Designing a minibinder against ribosomal protein uL23

A proline on a strand, with phenylalanines close by, marks the site considered here on large ribosomal subunit protein uL23 from an unclassified Candidatus Omnitrophota bacterium. The binder is a helical miniprotein of 90 residues. Every structure and outcome below is a computed prediction, and binding has not been measured.

Target sequence: MKLHLYDVLLEPVITEKAAMAEEKQSKFAFKVHVQATKQQIKACVEKLFNVHVTRVNTLNRKGKWRRVRVQAGKTAAWKKAIVTLKAGEKIDITA

Starting binder: SKRTIRIVERKLRKYKRIRKKYRKKDPEFGYRMYMLLLLLAGYLNAFKEYVAKGDKRRARWVKRKMRETIRLMKRDTKEVIAKLAREANQ

This is the structural model for those sequences.
Amino acid sequence: MKLHLYDVLLEPVITEKAAMAEEKQSKFAFKVHVQATKQQIKACVEKLFNVHVTRVNTLNRKGKWRRVRVQAGKTAAWKKAIVTLKAGEKIDITA
Amino acid sequence: SKRTIRIVERKLRKYKRIRKKYRKKDPEFGYRMYMLLLLLAGYLNAFKEYVAKGDKRRARWVKRKMRETIRLMKRDTKEVIAKLAREANQ
């Protein structure tokens, strides 16, 4: 299966701890495609944000049971990536 | 493609205002919207690059990613408004 560069990142993953660290942190968490390699994650983030990534850590996460109305089912397994930027680099959206 | 760029730029401005409006009331929403805005801006730049190169296939991939990101922004905005409305009623 061919994984396109922009199918690597799915969405940001936010915890209360990350929210308390605010915009000053150099580590960012993303939900990524389960087949994405660390190299692909690095390439995607560097391309999208024009930054240098020094480290990528990945974790495979199990699906969770969830209820929406009367429907029950296990969510799909997913991969979490924690991306560390080069010291001093920031991603700026204020412009 | 020019129309797509204008639509996305308008969405960026819209959700930047929404983030500013609610970030102090709900810091988790503020940070999540910050990250979604980063993604959308990055995808927009990639879209512009692929359009300029004539790479229609990759431009279409990125357009889908932009649409998905906007959908998440809309969902999260609806959720924070509903949450704050519930808290105001208590």

In the starting model, the binder's second helix runs across the target's proline, Pro12, and the nonpolar surface formed by Ile14, Phe28, Phe30, Phe49, Ile91 and Ile93. The second and third helices meet around the target's Tyr6, while the first reaches its Glu23 and Ile93. Each mutation is made in the binder and judged against the current lead, meaning the best design so far, which at first is the starting sequence.

1. What happens with R32W, in the second helix? Prediction: a loss against the current lead. Arg32 forms a salt bridge with the target's Glu11, donates a hydrogen bond to the backbone of Pro12 and rests against Ile14. With tryptophan, the binder cannot be placed reliably, so there are no new contacts to inspect. The rigid double ring may be too bulky here. Arginine stays.

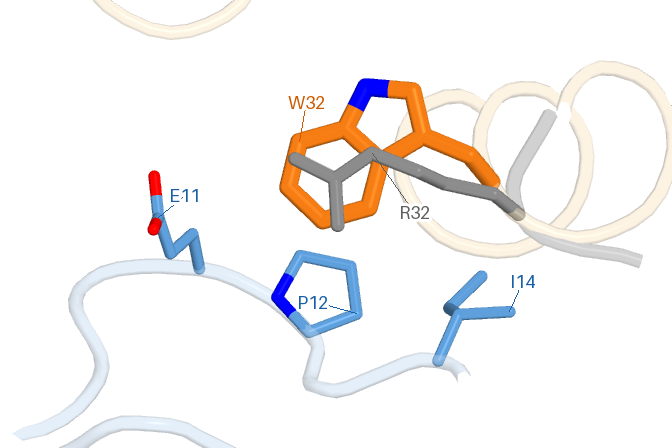
R32W beside the target's Glu11, Pro12 and Ile14, with the old side chain in gray, the new one in orange and target residues in blue. In every panel, a dashed line is a polar contact in that particular model; some don't hold up in repeat predictions, and the text doesn't count them.

2. How does E28N, earlier in the same helix, compare? Prediction: it scores level with the current lead. Glu28 sits near another negative charge, the target's Glu16. Asparagine removes that pairing but only grazes the target's Ile14 and Ala19. The apparent repulsion probably costs little, and the mutation is not kept.

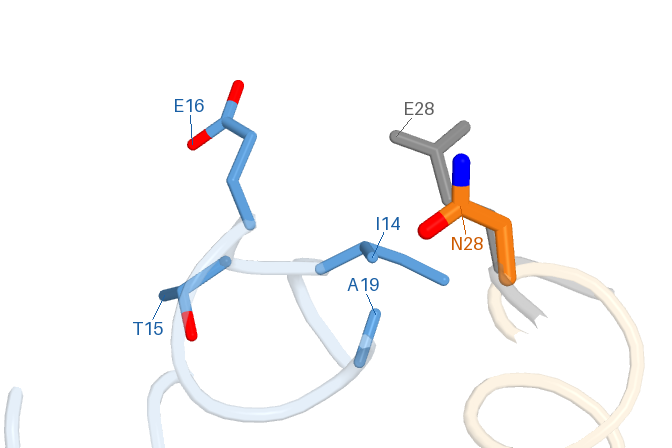
E28N near the target's Ile14, Glu16 and Ala19.

3. What does V62Y do in the third helix? Prediction: a large loss. Val62 lies against the target's Tyr6, and the tyrosine variant yields no trustworthy arrangement of the complex. The binder's Tyr43, Ala46, Tyr50 and Lys65 also gather around that target ring, so the space likely fits a compact side chain but not another aromatic one. Valine remains.

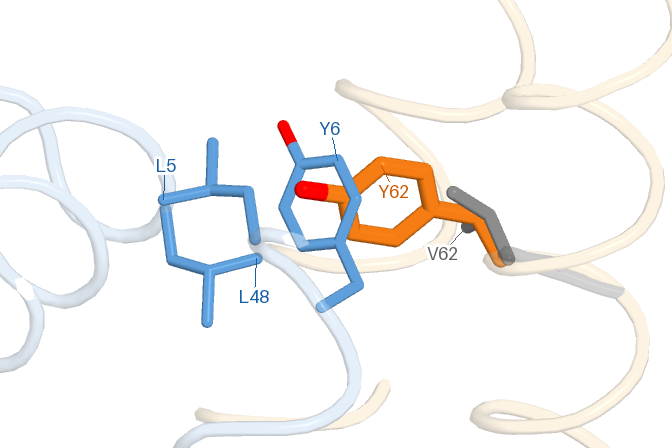
V62Y laid onto the earlier design's pose, with the target's Leu5, Tyr6 and Leu48.

4. How does the design respond to L39R, midway along the second helix? Prediction: it scores far below the current lead. Leu39 touches the target's Pro12 and Phe49, whereas the arginine variant has no dependable placement. A plausible cause is that a large charged group must give up water to lie against a nonpolar surface. The mutation is dropped.

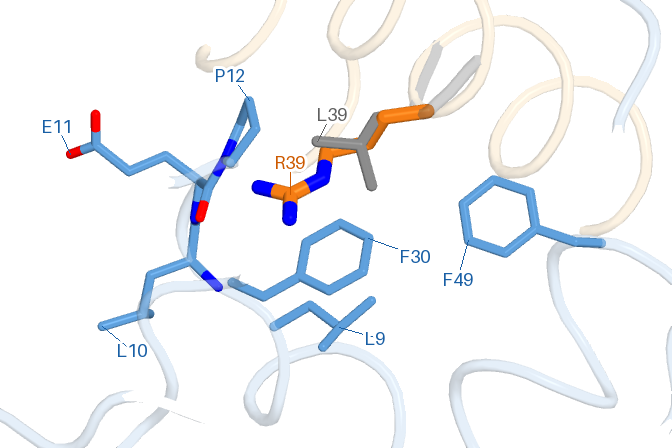
L39R laid onto the earlier design's pose, with the target's Pro12, Phe30 and Phe49.

5. What about R60E, a charge reversal in the third helix? Prediction: the design scores below the current lead. Arg60 has no consistent contact with the target, yet glutamate leaves the binder's position uncertain. The contacts do not explain this result, and Arg60 is retained.

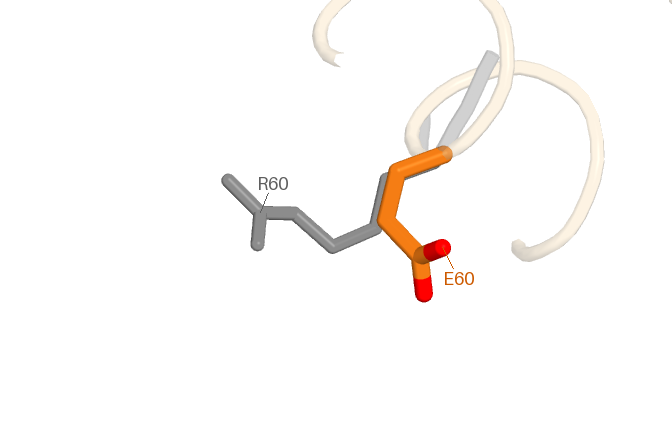
R60E, with no target residue close enough to be drawn.

6. Back in the second helix, how does L39M fare? Prediction: a gain. Methionine meets the target's Pro12 and Phe49 just as leucine does, but its flexible, unbranched chain may fit them more closely. Elsewhere, the binder's Arg19 and Trp61 pick up the target's Ile93 and Asp7 respectively, and the binder's Arg23 forms a salt bridge with the target's Glu22. This design becomes the current lead.

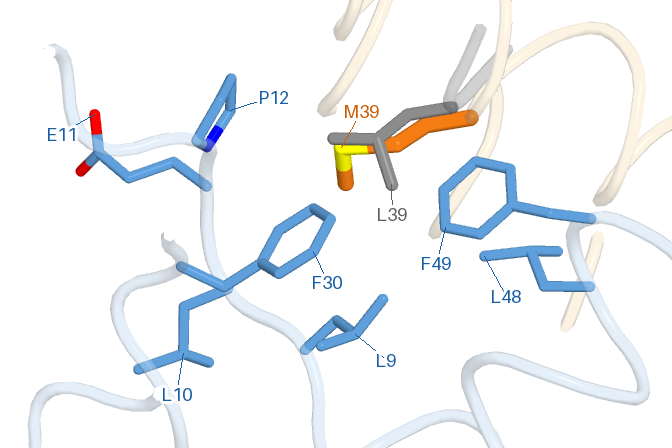
L39M among the target's Pro12, Phe30, Leu48 and Phe49.

7. What follows from R58S, in the third helix? Prediction: it scores above the current lead. Arg58 only brushes the target's His4, and serine makes no lasting contact in this model. The salt bridge from the binder's Arg23 to the target's Glu22 also disappears, so the contacts offer no clear reason for the gain. R58S is carried forward with L39M.

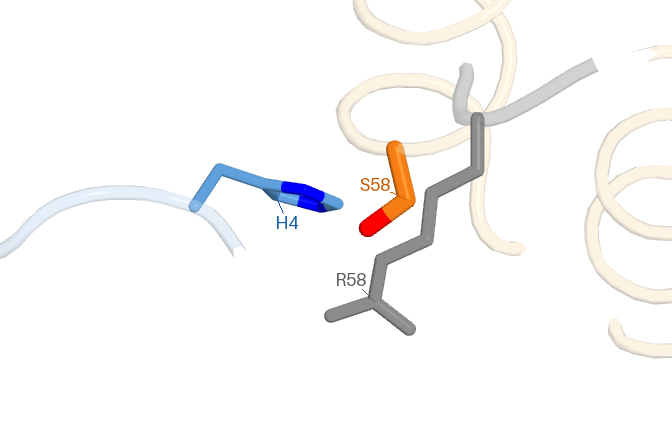
R58S next to the target's His4.

8. Where does K65V, further along the third helix, leave the design? Prediction: about where it was. Lysine and valine both lean on the target's Tyr6. This suggests that the hydrocarbon part of lysine supplies the contact and that its charge adds little. The current lead keeps Lys65.

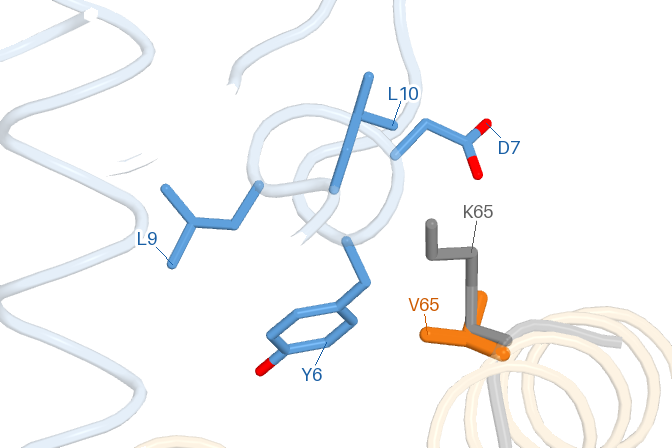
K65V with the target's Tyr6, Asp7, Leu9 and Leu10.

9. What is the effect of R32V? Prediction: no appreciable change. Valine gives up arginine's salt bridge to the target's Glu11 and its hydrogen bond to the Pro12 backbone, and settles against Ile14. The binder's Trp61 also gains a hydrogen bond to the target's His4. The polar contacts at position 32 therefore appear replaceable, although the current lead retains arginine.

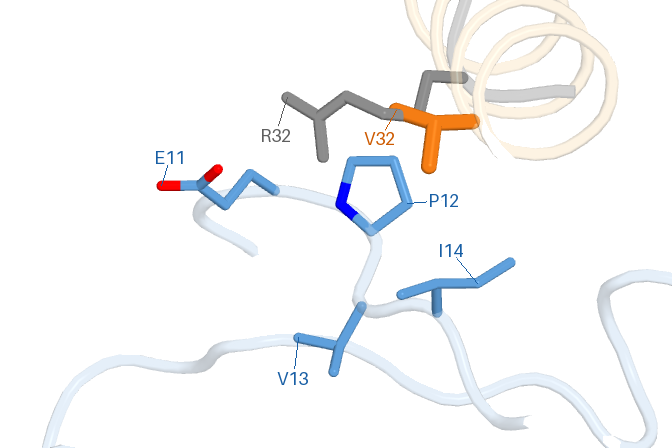
R32V alongside the target's Glu11, Pro12, Val13 and Ile14.

10. How does M35V, in the second helix, turn out? Prediction: roughly a tie with the current lead. Met35 reaches the target's Pro12, Phe28, Phe30 and Phe49. The shorter valine keeps all but Phe49, while the binder's Arg32 gains contact with the target's Ile14. A smaller nonpolar side chain seems sufficient to cover this patch, but the mutation is not adopted.

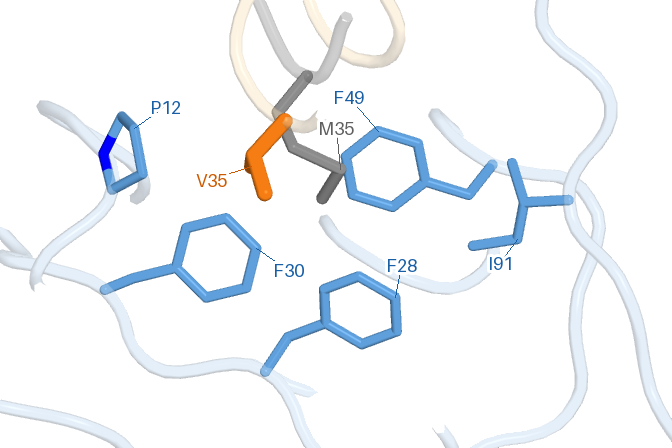
M35V facing the target's Pro12, Phe28, Phe30 and Phe49.

11. What happens when M39Y puts a ring in the middle of the second helix? Prediction: a large loss. Met39 rests on the target's Phe49 in the current lead, and with tyrosine the complex cannot be modelled with confidence. Taken with the leucine and arginine designs, this points to a confined nonpolar space that tolerates neither a charge nor a broad ring with a polar tip. Methionine stays.

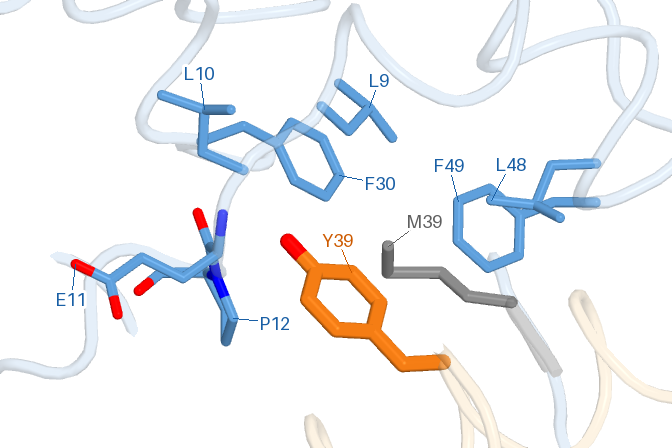
M39Y with the target's Pro12, Phe30, Leu48 and Phe49.

12. And L36Y, one helical turn away? Prediction: it scores below the current lead. Both side chains touch the target's Pro12, but with tyrosine the binder's Arg32 loses its bonds to the target's Glu11 and Pro12 backbone. New contacts, including salt bridges to the target's Glu22 and Glu23, do not make up the difference. The ring may disturb the local fit, since R32V suggests that losing those bonds is not in itself enough to explain the loss. Leu36 is retained.

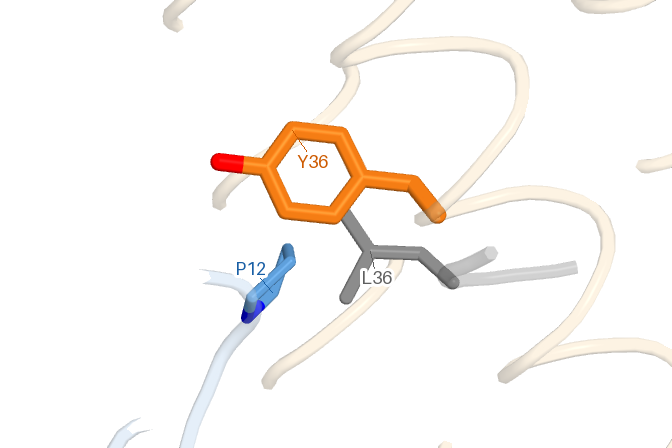
L36Y beside the target's Pro12.

13. What does W61V do in the third helix? Prediction: a gain over the current lead. Trp61 contacts the target's His4 and Asp7 and hydrogen-bonds to the latter, while valine keeps only His4. Meanwhile, the binder's Tyr50 reaches that histidine, and its Tyr34 gains packing and a backbone hydrogen bond with the target's Asp92. Removing the large ring may let the helices seat better. W61V joins the current lead.

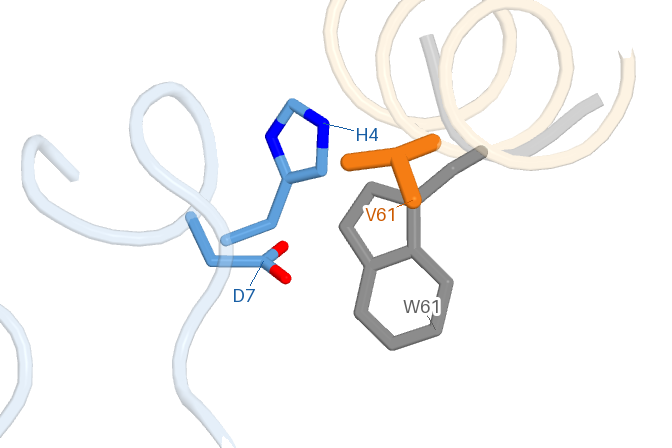
W61V near the target's His4 and Asp7.

14. How does L38A, in the second helix, compare? Prediction: this design scores above the current lead. Leu38 touches the target's Phe49 and Ile91, and alanine touches Phe49 alone. The binder's Tyr31, Leu37 and Met39 now reach the target's Ala19, Ile93 and Pro12 respectively, although the hydrogen bond to the target's Asp92 goes and the binder's Met35 leaves Phe49. A small side chain perhaps allows neighbouring residues to settle onto the surface. L38A is carried forward.

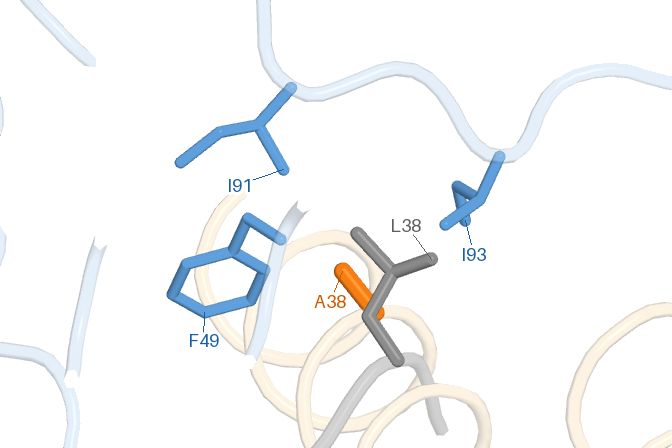
L38A opposite the target's Phe49, Ile91 and Ile93.

15. What comes of R32L? Prediction: it scores on a par with the current lead. Leucine exchanges arginine's polar bonds for nonpolar contact along the target's Pro12, Val13 and Ile14, and the binder's Glu28 and Tyr31 lose touch with the target's Ala19. As with valine, aliphatic packing appears to be a fair trade for the salt bridge. Arg32 remains.

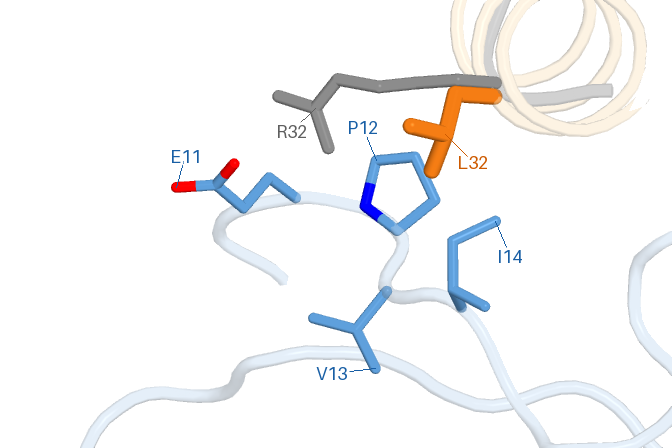
R32L along the target's Glu11, Pro12, Val13 and Ile14.

16. How does the third helix take V61Y? Prediction: a loss. Tyrosine contacts the target's His4 as valine does, but the binder's Glu28 and Tyr31 part from the target's Ala19, and its Met39 from the target's Pro12. Both aromatic residues tried at position 61 score below valine, which suggests that bulk here shifts the binder along the rest of the interface. Valine is kept.

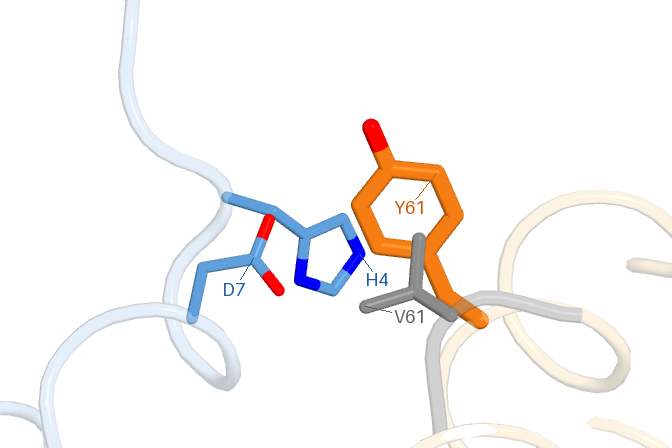
V61Y with the target's His4 and Asp7.

17. What happens when Y34F removes a hydroxyl from the second helix? Prediction: essentially no change. Tyr34 hydrogen-bonds to the backbone of the target's Ile91 and lies against Ile93. Phenylalanine cannot make that bond but touches both isoleucines, while the binder's Met39 loses the target's Pro12. The ring seems able to do the job without its hydroxyl. The current lead keeps tyrosine.

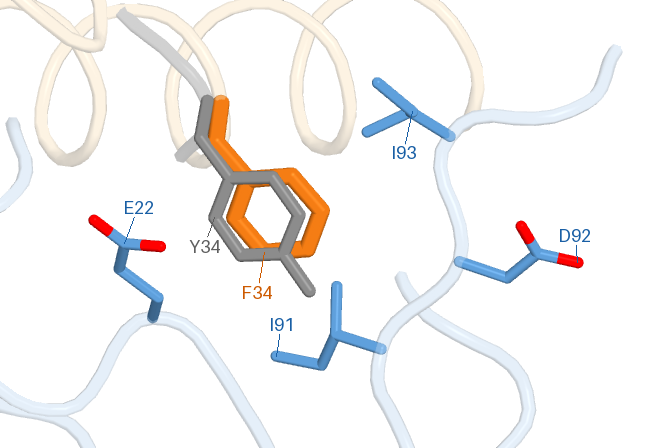
Y34F near the target's Glu22, Ile91, Asp92 and Ile93.

18. Where does R64W, in the third helix, rank? Prediction: about even with the current lead. Arg64 forms a salt bridge with the target's Asp7, whereas tryptophan finds no regular partner, and the binder's Glu28 slips off the target's Ala19. The bridge probably contributes little, as is common when water competes for the charges. The mutation is set aside.

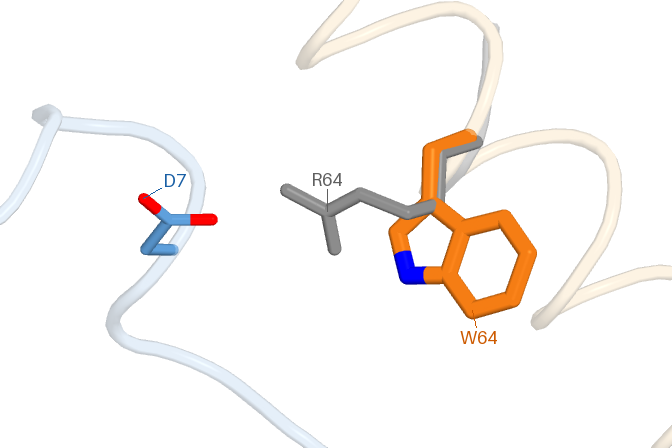
R64W beside the target's Asp7.

19. What does G30K do in the second helix? Prediction: neither a gain nor a loss. Gly30 has no persistent contact with the target, and lysine only skims its Glu22. The binder's Glu28 and Met39 lose contact with the target's Ala19 and Pro12 respectively. Position 30 appears too peripheral for the added charge to matter, and glycine stays.

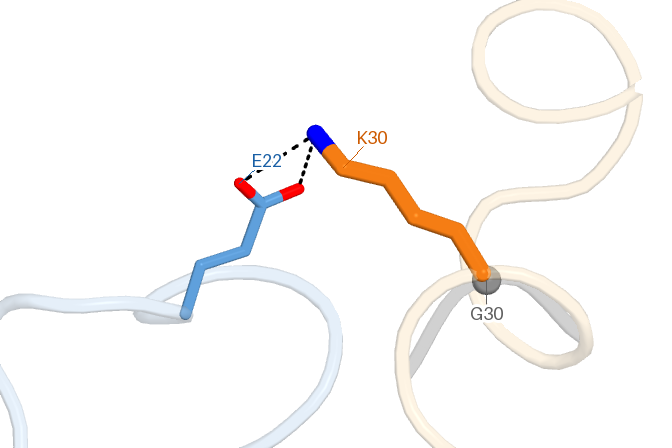
G30K near the target's Glu22.

The best design overall is design 14, which carries L38A/L39M/R58S/W61V. It scores far above the starting binder, and its interface is predicted with confidence.

Final binder: SKRTIRIVERKLRKYKRIRKKYRKKDPEFGYRMYMLLAMLAGYLNAFKEYVAKGDKRSARVVKRKMRETIRLMKRDTKEVIAKLAREANQ

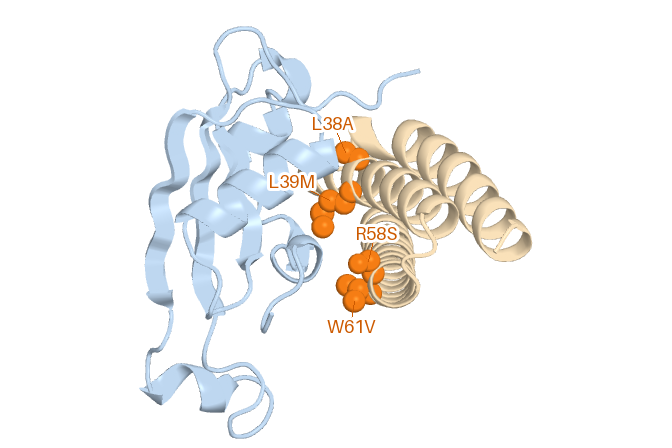
The whole final complex, with the target in pale blue, the binder in pale orange and the side chains that differ from the start as orange spheres.

The predictions favor a binder whose second helix lays a nonpolar face over the target's Pro12 and nearby phenylalanines. Binder position 39 is especially demanding: methionine scores above leucine, while arginine and tyrosine bring large predicted losses. Beside it, alanine is preferred to leucine at 38, leucine to tyrosine at 36, and either methionine or valine serves at 35. Position 34 accepts tyrosine or phenylalanine against the target's Ile91 and Ile93. Position 32 accepts arginine, valine or leucine, but tryptophan is disfavored.

Around the target's His4 and Tyr6, the models favor compact side chains on the binder's third helix: valine at 61 and 62, and serine at 58, which hydrogen-bonds to the target's His4 in the final complex. Aromatic rings at 61 and 62 are best avoided, as is glutamate at 60, though no contact accounts for the latter. Individual salt bridges can be given up with little change. Overall, predicted binding to this target appears to depend most on nonpolar side chains sized to let both helices sit closely on its surface.